# Side-chain changes in a minibinder against bacterial glutamate racemase

The target was a bacterial glutamate racemase, the enzyme that supplies D-glutamate for the cell wall. The site was a largely helical surface, bordered by a short strand and loops, that mixed hydrophobic and charged side chains.

Target sequence: MIGVFDSGDGGLTVLKALVRRLPEQDFLYLGDHARAPIGGRDPEDIYNLTVANIDYLFSQGCRLVLLACNTASAVALRRLQQTWLPQRDTELGQPGRRVLGVLVPMVEAIARVPWNSAGQSIEQQANPTRSRVAIFATRRTVETGSYPLEIGLRAPKVEVVQQACPELVARIEAGASRDELRGMVGRYVEALLAQMEGRIPDTAVLGCTHYPLVAPAFAGALPQGVELLDQPGLVAESLADYLSRHPAFDKKGGAQHAGPPVRRFITTGSAEYASEKASLFFGAPVTFEHCAF

Starting binder (85 residues): MSKDEDSIYLEVDGKRVKIADGSSPEALEKIKKRISNPKFDGNVLYFEFDGEKAEIDASNVKKLSDGERSLVLYLIDNFFYDYRF

In silico complex, binder last:
Amino acid sequence: MIGVFDSGDGGLTVLKALVRRLPEQDFLYLGDHARAPIGGRDPEDIYNLTVANIDYLFSQGCRLVLLACNTASAVALRRLQQTWLPQRDTELGQPGRRVLGVLVPMVEAIARVPWNSAGQSIEQQANPTRSRVAIFATRRTVETGSYPLEIGLRAPKVEVVQQACPELVARIEAGASRDELRGMVGRYVEALLAQMEGRIPDTAVLGCTHYPLVAPAFAGALPQGVELLDQPGLVAESLADYLSRHPAFDKKGGAQHAGPPVRRFITTGSAEYASEKASLFFGAPVTFEHCAF
Amino acid sequence: MSKDEDSIYLEVDGKRVKIADGSSPEALEKIKKRISNPKFDGNVLYFEFDGEKAEIDASNVKKLSDGERSLVLYLIDNFFYDYRF
Repeated sequence: MIGVFDSGDGGLTVLKALVRRLPEQDFLYLGDHARAPIGGRDPEDIYNLTVANIDYLFSQGCRLVLLACNTASAVALRRLQQTWLPQRDTELGQPGRRVLGVLVPMVEAIARVPWNSAGQSIEQQANPTRSRVAIFATRRTVETGSYPLEIGLRAPKVEVVQQACPELVARIEAGASRDELRGMVGRYVEALLAQMEGRIPDTAVLGCTHYPLVAPAFAGALPQGVELLDQPGLVAESLADYLSRHPAFDKKGGAQHAGPPVRRFITTGSAEYASEKASLFFGAPVTFEHCAF
Repeated sequence: MSKDEDSIYLEVDGKRVKIADGSSPEALEKIKKRISNPKFDGNVLYFEFDGEKAEIDASNVKKLSDGERSLVLYLIDNFFYDYRF
């Protein structure tokens, strides 16, 4: 069973893509709605809350956890992998637990690194290098500098420009009108283009799991010809590749189950409220269970 | 290309030190045992080279040399948990 964590509802856009790509795989989704939103929290708070959610998913029998949150992936993942995870994995016994994020698949797609091989050089790819990439993300994600760092290490000739989209997650969650959201997105795209001083991106990245809900607004505001990447599909392909290289985490590589695939949805908030909102992000009815930790 | 053009230099304990004769995987493998305790604090990579403190500030990746970028990637790939998907 693969654990999937998000601070709110946006991670359901990722889970939808995961279920489509891996229909036989078992998933446990954890939405930490009691502590959402996290985008304005201090980085230490984001780290502590991320670790707590991972530890809960481990207690439910998950050995692989995906952080389906860009902010948590950018702020917390490297630190927890270096410090907390090795120690906790040993304490829990049967070591080999892993935690993955959603930032790395996007970086690899931009840099054109093959999905099936750690350590393959970018020079082995036949695809042309991207020239100029726009990243739309939360303020906290922009502040980490993670996208420019990881892209620059692997594809130093790519120009990366980031645009923070403050308030966009909050207004999406609040059910703001399509016209209001279109106006907000338009202003963020104008700000990005002003940073670029007349240069046009060839690629734009929606670096937040909520932004797929307003992807048409981004597509409409961006200049014609800009390729708009989103995370759900790329993350799903990357996870499928990961499981092919790490069969111990795959349902096919572990104990065989004859029953239907497990789909569990857990929230730290109101199960009724989370269930009511879930179809917007997941595209089908789901029922949440409540937990506290 | 001369060895000096391919060589990697870092400031180690306040002194400019030649870390490696090149940036290829083979050149970096020769120095692996001289490196210990690498970790990131923000976008600064700290480590020890022959027991002395060293760092690479990757906060502005455009200011890194090709050799420094290669070394940072090598350390990520060889000293950290599987960061790649």

All structures and effects on binding were computed, and none was measured. Each variant was built on, and compared with, the best design so far, called the reference. Substitutions always refer to the binder.

## The C-terminal tail and its neighbors

Taken together, L73I/Y81E/D82E appeared to disfavor binding in the prediction. Binder Tyr81, in the tail, had rested against target Gln81, Leu85 and Pro86, and glutamate exchanged that packing for a hydrogen bond to target His246. Ile73 kept the contacts of leucine and Glu82 stayed peripheral, so the lost aromatic surface was a plausible cost.

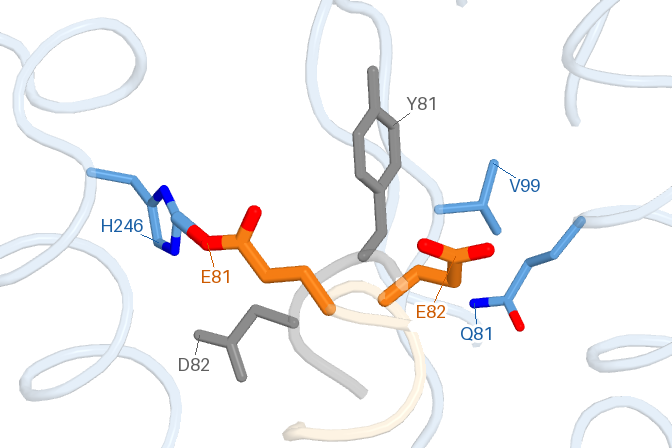
Y81E/D82E near target Gln81, Val99 and His246, with the old binder laid onto the new pose (old side chains gray, new ones orange, target residues blue). Dashes in these pictures mark polar contacts in a single prediction; the text follows the consensus of the predictions, so the two can differ.

The predicted effect of A58L/L73D/F85V on affinity was severely detrimental. No reliable complex emerged. Binder Leu73, on the second helix, had lain against target Leu153 and Arg154, while the terminal Phe85 had sat among target Leu66, Leu100, Pro105, Val235, Ser238 and Leu239. Charging one hydrophobic contact and shrinking the other could both have hurt.

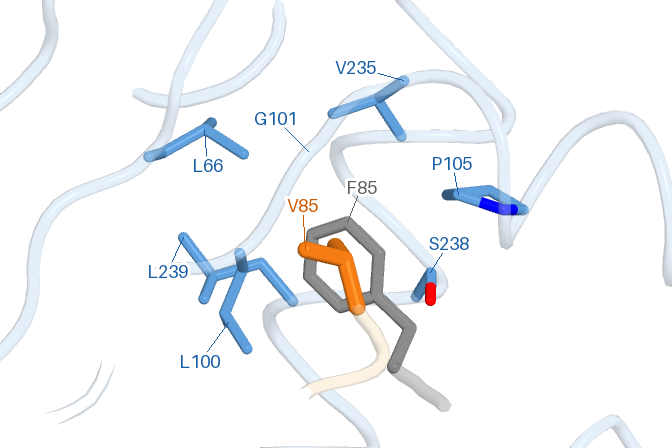
F85V with target Leu66, Leu100, Pro105, Val235 and Leu239.

The R84Y variant brought neither gain nor loss in predicted binding and was not retained. Binder Arg84 had been close to the like-charged target Arg154, whereas tyrosine hydrogen-bonded to target Arg78 and packed against target Gln81. Binder Tyr81 lost its own contact with that glutamine, perhaps offsetting the benefit.

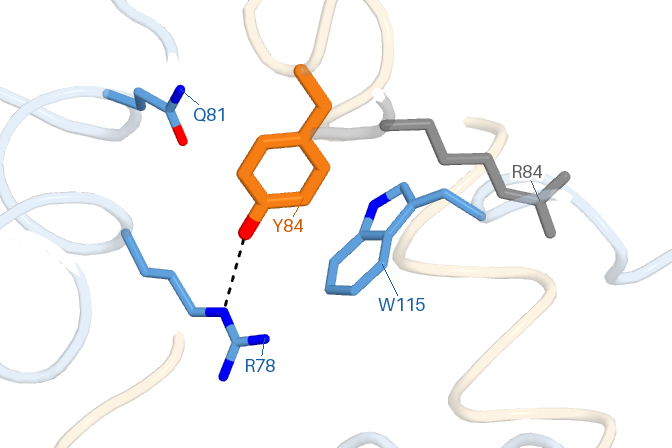
R84Y beside target Arg78, Gln81 and Trp115, with the old binder laid onto the new pose.

N43L/Y83I/F85Y appeared to impair modelled binding. In a binder loop, Leu43 could not reproduce the hydrogen bond from asparagine to the backbone of target Thr144. Ile83 moved from target Val104 to Gln81, and Tyr85 left the hydrophobic pocket, which may have been inhospitable to its hydroxyl group.

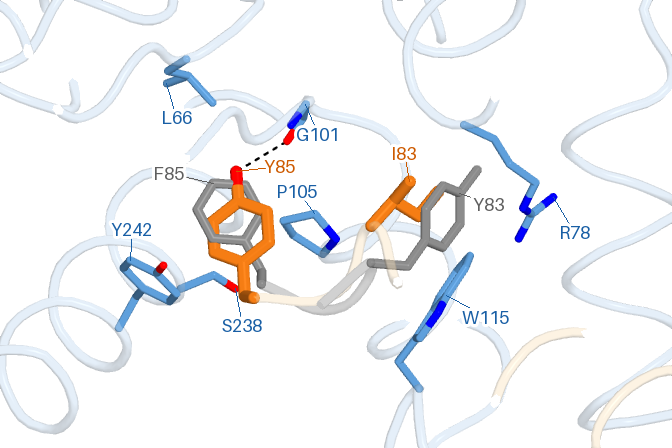
F85Y/Y83I with target Leu66, Arg78, Pro105, Trp115 and Tyr242.

With Y83Q, the binder was predicted to bind better, and this variant became the reference. Tyrosine had contacted target Val104, whereas glutamine lay against target Trp115, and binder Pro25 gained a contact with target Gly119. A slimmer, more flexible side chain may have let the tail settle differently, although the contacts did not establish the cause.

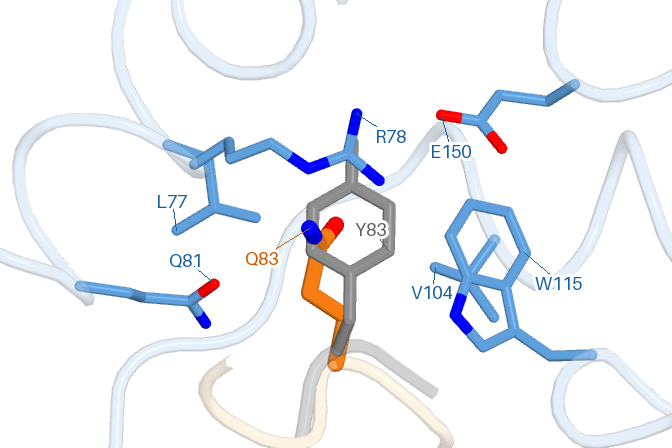
Y83Q with target Gln81, Val104 and Trp115.

As a set, I76E/F80Q/Q83H was predicted to disfavor binding. On the second helix, binder Ile76 had only grazed the target. Glutamate formed salt bridges with target Arg78 and Arg154 but also approached the like-charged Glu150. Binder Gln80 lost the packing of phenylalanine against target Arg78 and Gln82, and His83 left target Trp115 for Gln81 and Arg98. The new ion pairs apparently did not cover these costs.

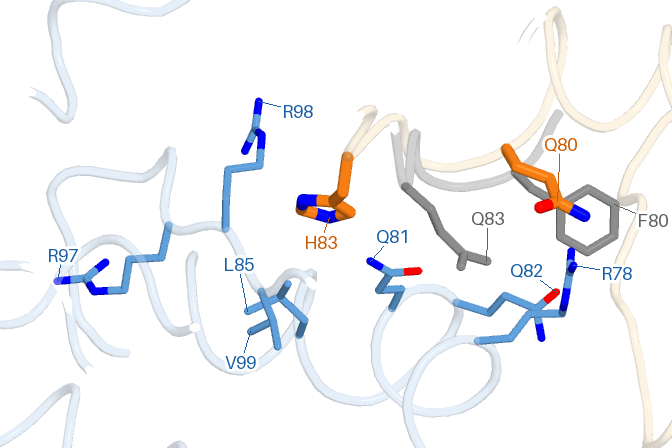
Q83H/F80Q near target Arg78, Gln81, Gln82 and Arg98.

The expected effect of F40W/Y81P/R84Y on affinity was beneficial, and it became the reference. The binder shifted on the target. In its third strand, Trp40 kept the packing against target Arg78 and added a backbone hydrogen bond to Gln82. Pro81 gave up the extensive contacts of tyrosine, perhaps while stiffening the tail.

Binder Arg84 had by then paired with target Glu108, close to the like-charged Arg245. Tyr84 instead packed against target Leu100, Val104 and Trp115 and hydrogen-bonded to Arg245 and, through its backbone, to Gln81. Binder Phe85 moved to a pocket lined by target Leu77, Leu103 and Trp115, and binder Asp82 paired with target Arg98. R84Y alone had been neutral in the starting design, so no single substitution could be credited.

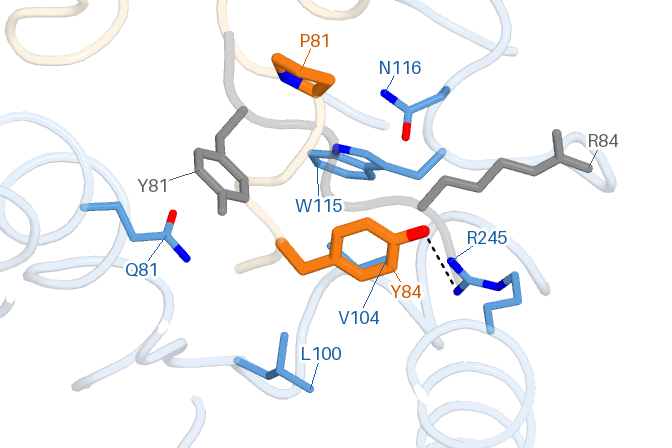
R84Y/Y81P with target Gln81, Leu100, Val104, Trp115 and Arg245, the old binder laid onto the new pose.

The Q83M variant left predicted binding essentially unchanged and was set aside. Binder Gln83 now touched target Gln81. Methionine extended this packing to target Arg78 and Gln82 and made a backbone hydrogen bond to Trp115, while binder Tyr74 lost target Ala118. The position seemed to accept either flexible, uncharged side chain.

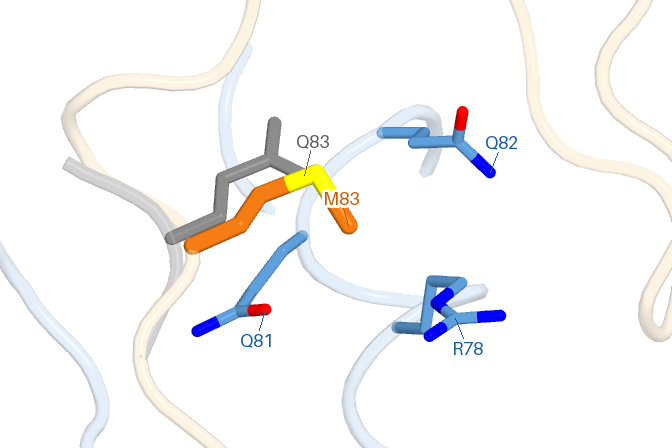
Q83M against target Arg78, Gln81 and Gln82.

## The second helix, central loop and tail

I76P appeared to impair modelled binding severely, leaving no credible docking arrangement. Binder Ile76 had only brushed target Trp115, Asn116, Leu153 and Arg154, so lost contacts were an unlikely explanation. Proline lacks the amide hydrogen needed within a helix and probably distorted the segment carrying binder Leu73 and Asp77.

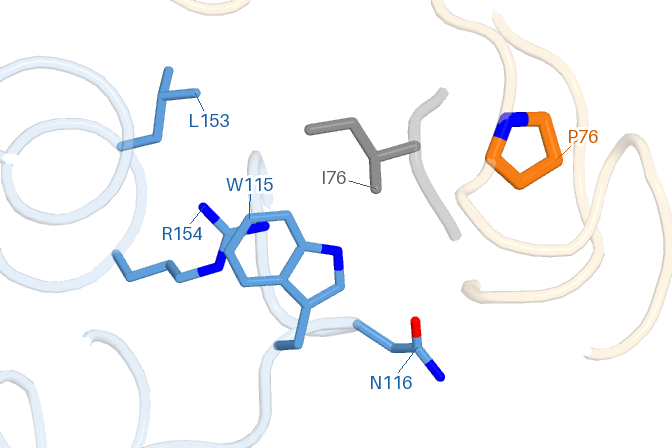
I76P near target Trp115, Asn116, Leu153 and Arg154.

With K39V/N43D/Y84W, the binder was expected to bind worse. Binder position 39 remained marginal, but Asp43, a poor hydrogen-bond donor, lost the bond to the backbone of target Thr144. Of the contacts made by tyrosine, Trp84 kept only target Leu100, suggesting that the larger ring fitted poorly.

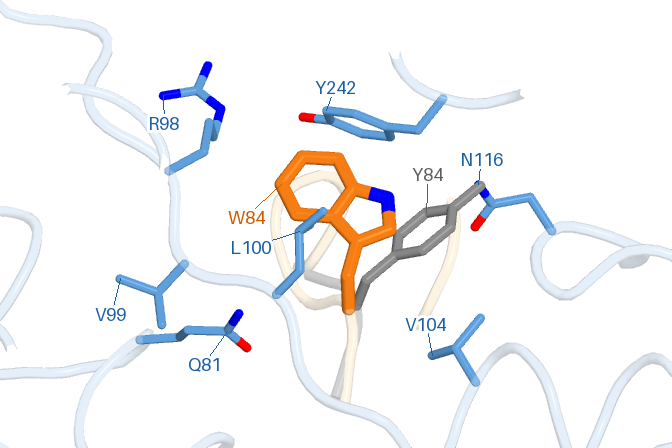
Y84W with target Gln81, Leu100, Val104 and Tyr242.

In combination, V61I/Q83Y/F85E disfavored predicted binding. Binder Ile61 kept target Gly152 and Leu153 but lost Leu149, and Tyr83 still touched target Gln81. Binder Phe85 had filled its pocket and formed backbone hydrogen bonds with target Leu103 and Val104. Glu85 retained none of this, consistent with the cost of burying a carboxylate among nonpolar groups and beside target Glu150.

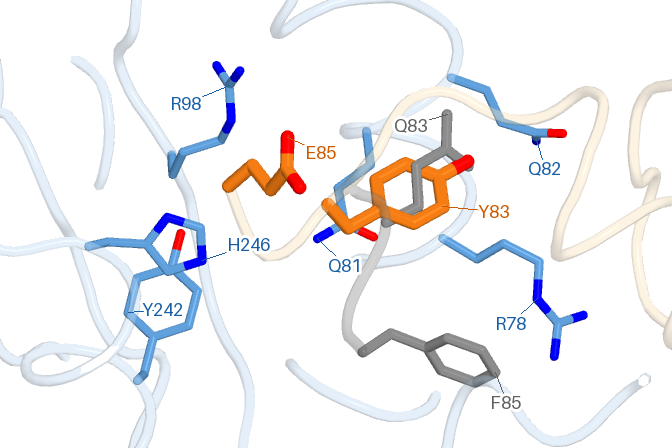
F85E/Q83Y with target Arg78, Gln81, Tyr242 and His246, the old binder laid onto the new pose.

The computed effect of L73M/P81I/D82L on affinity was strongly detrimental. Binder Met73 kept target Leu153 and Arg154 but lost Ala118, and Ile81 made little contact. Leu82 exchanged the salt bridge with target Arg98 for packing against target Leu77, Arg78 and Trp115. The binder shifted, possibly because the tail had lost both an ion pair and the constraint of proline.

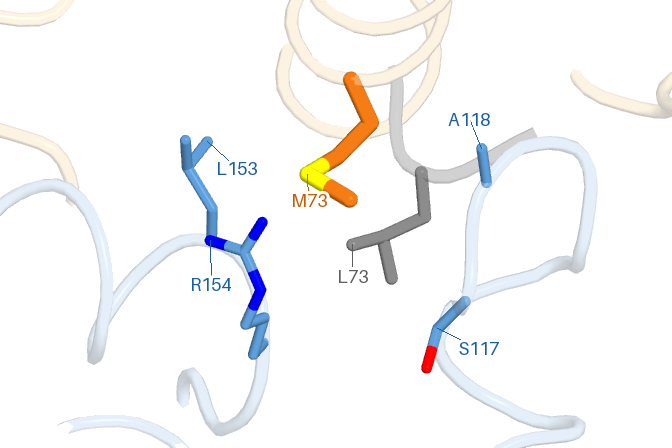
L73M with target Ser117, Ala118, Leu153 and Arg154.

The Y74K/F80A/F85Y variant was dropped, with far weaker predicted binding. Binder Lys74 lost the packing of tyrosine against target Ala118, and Ala80 no longer reached target Gln82. Tyr85 moved out of the phenylalanine pocket toward target Val104, Pro105, Ser238 and Tyr242, again suggesting a poorly tolerated hydroxyl. Binder Asp77 also lost its hydrogen bonds to the target loop from Asn116 to Ala118.

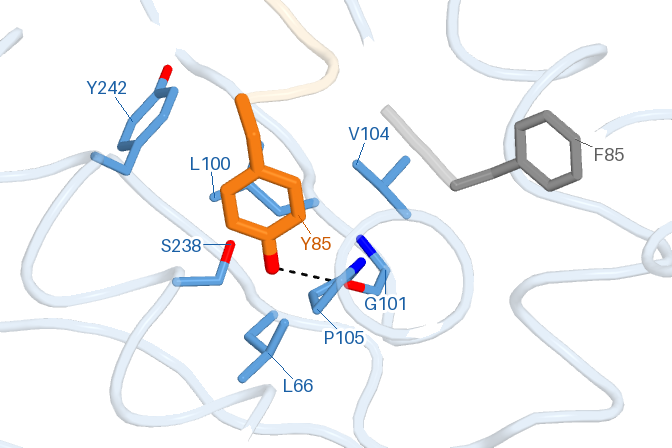
F85Y with target Val104, Pro105, Ser238 and Tyr242, the old binder laid onto the new pose.

R69Q/Q83N/F85D appeared to impair computed binding greatly. Binder Arg69 had hydrogen-bonded to the backbone of target Leu153 and packed against Leu153 and Pro156, which the shorter glutamine scarcely reached. In a shifted complex, Asn83 made new hydrogen bonds around target Arg98, and Asp85 formed a salt bridge with it. These polar contacts seemed a poor exchange for the buried ring and the helix anchor.

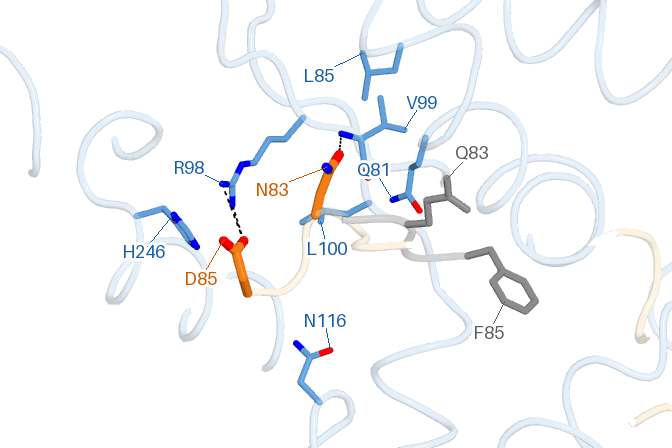
F85D/Q83N with target Arg98, Val99 and His246, the old binder laid onto the new pose.

## Polar contacts around target Trp115

If K32A/N43K/D77R was introduced, the binder was predicted to bind worse. Binder position 32 made no lasting contact either way, and Lys43 lost the bond to target Thr144. Binder Asp77 had hydrogen-bonded to target Asn116 and the backbones of Ser117 and Ala118. Arginine abandoned that network and approached the like-charged target Arg154, which may have contributed to the accompanying shift of the binder.

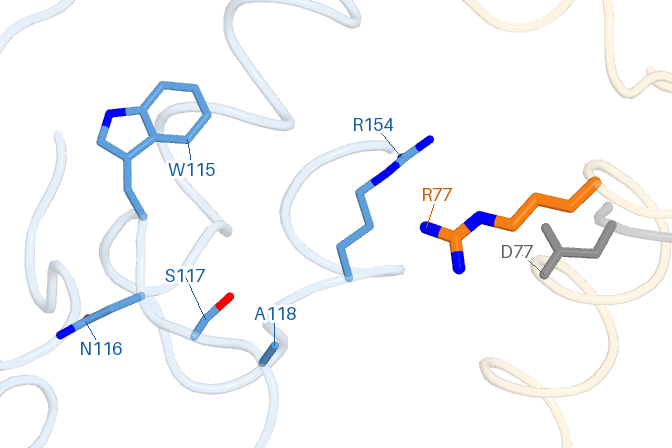
D77R with target Asn116, Ser117, Ala118 and Arg154.

Taken on its own, Y84K appeared to disfavor binding in the model. Lysine only skirted target Leu100 and Trp115, and the hydrogen bonds from binder Tyr84 to target Gln81 and Arg245 disappeared. The binder shifted, and its Phe85 took over contacts with target Leu100 and Val104. In this arrangement, the hydrophobic patch beside an arginine seemed to suit a phenol ring better than a cation.

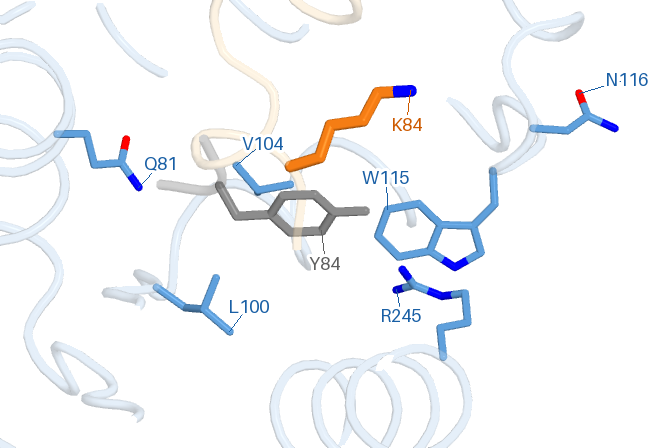
Y84K with target Leu100, Val104, Trp115 and Arg245, among others.

## The resulting interface

The best design carried F40W/Y81P/Y83Q/R84Y. It was predicted to bind far better than the starting binder, and its interface was modelled with confidence.

Final binder: MSKDEDSIYLEVDGKRVKIADGSSPEALEKIKKRISNPKWDGNVLYFEFDGEKAEIDASNVKKLSDGERSLVLYLIDNFFPDQYF

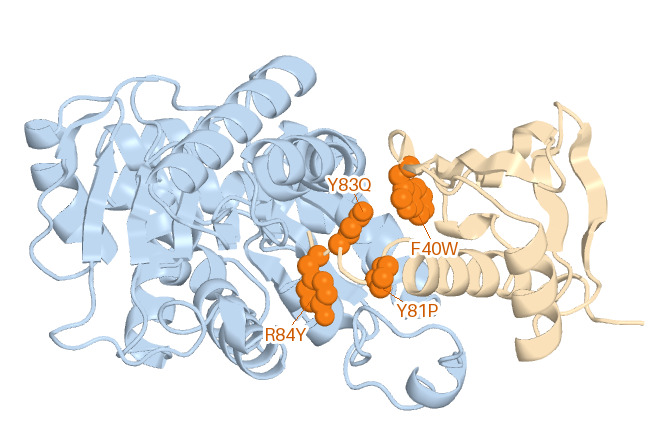
The final complex, with the target pale blue, the binder pale orange and side chains that differ from the start as orange spheres.

The predictions favored a tail ending in two aromatic residues: binder Tyr84 across target Leu100, Val104 and Trp115, with a hydrogen bond to Arg245, and binder Phe85 in the pocket by target Leu77 and Leu103. They also favored a flexible, uncharged residue at binder position 83, and Asp82 opposite target Arg98. Binder Trp40 and Phe80 covered target Arg78 and Gln82, while binder Val61, Arg69, Val72 and Leu73 surrounded target Leu153. Short polar side chains suited the exposed target backbone, with binder Asn43 at Thr144 and Asp77 at Ser117 and Ala118.

The clearest things to avoid were proline at binder position 76 and lysine at 84, each tested alone. Replacing binder Phe85, Asn43 or Asp77 also accompanied weaker predicted binding, though only in combination with other substitutions. New salt bridges did not rescue variants that gave up aromatic packing.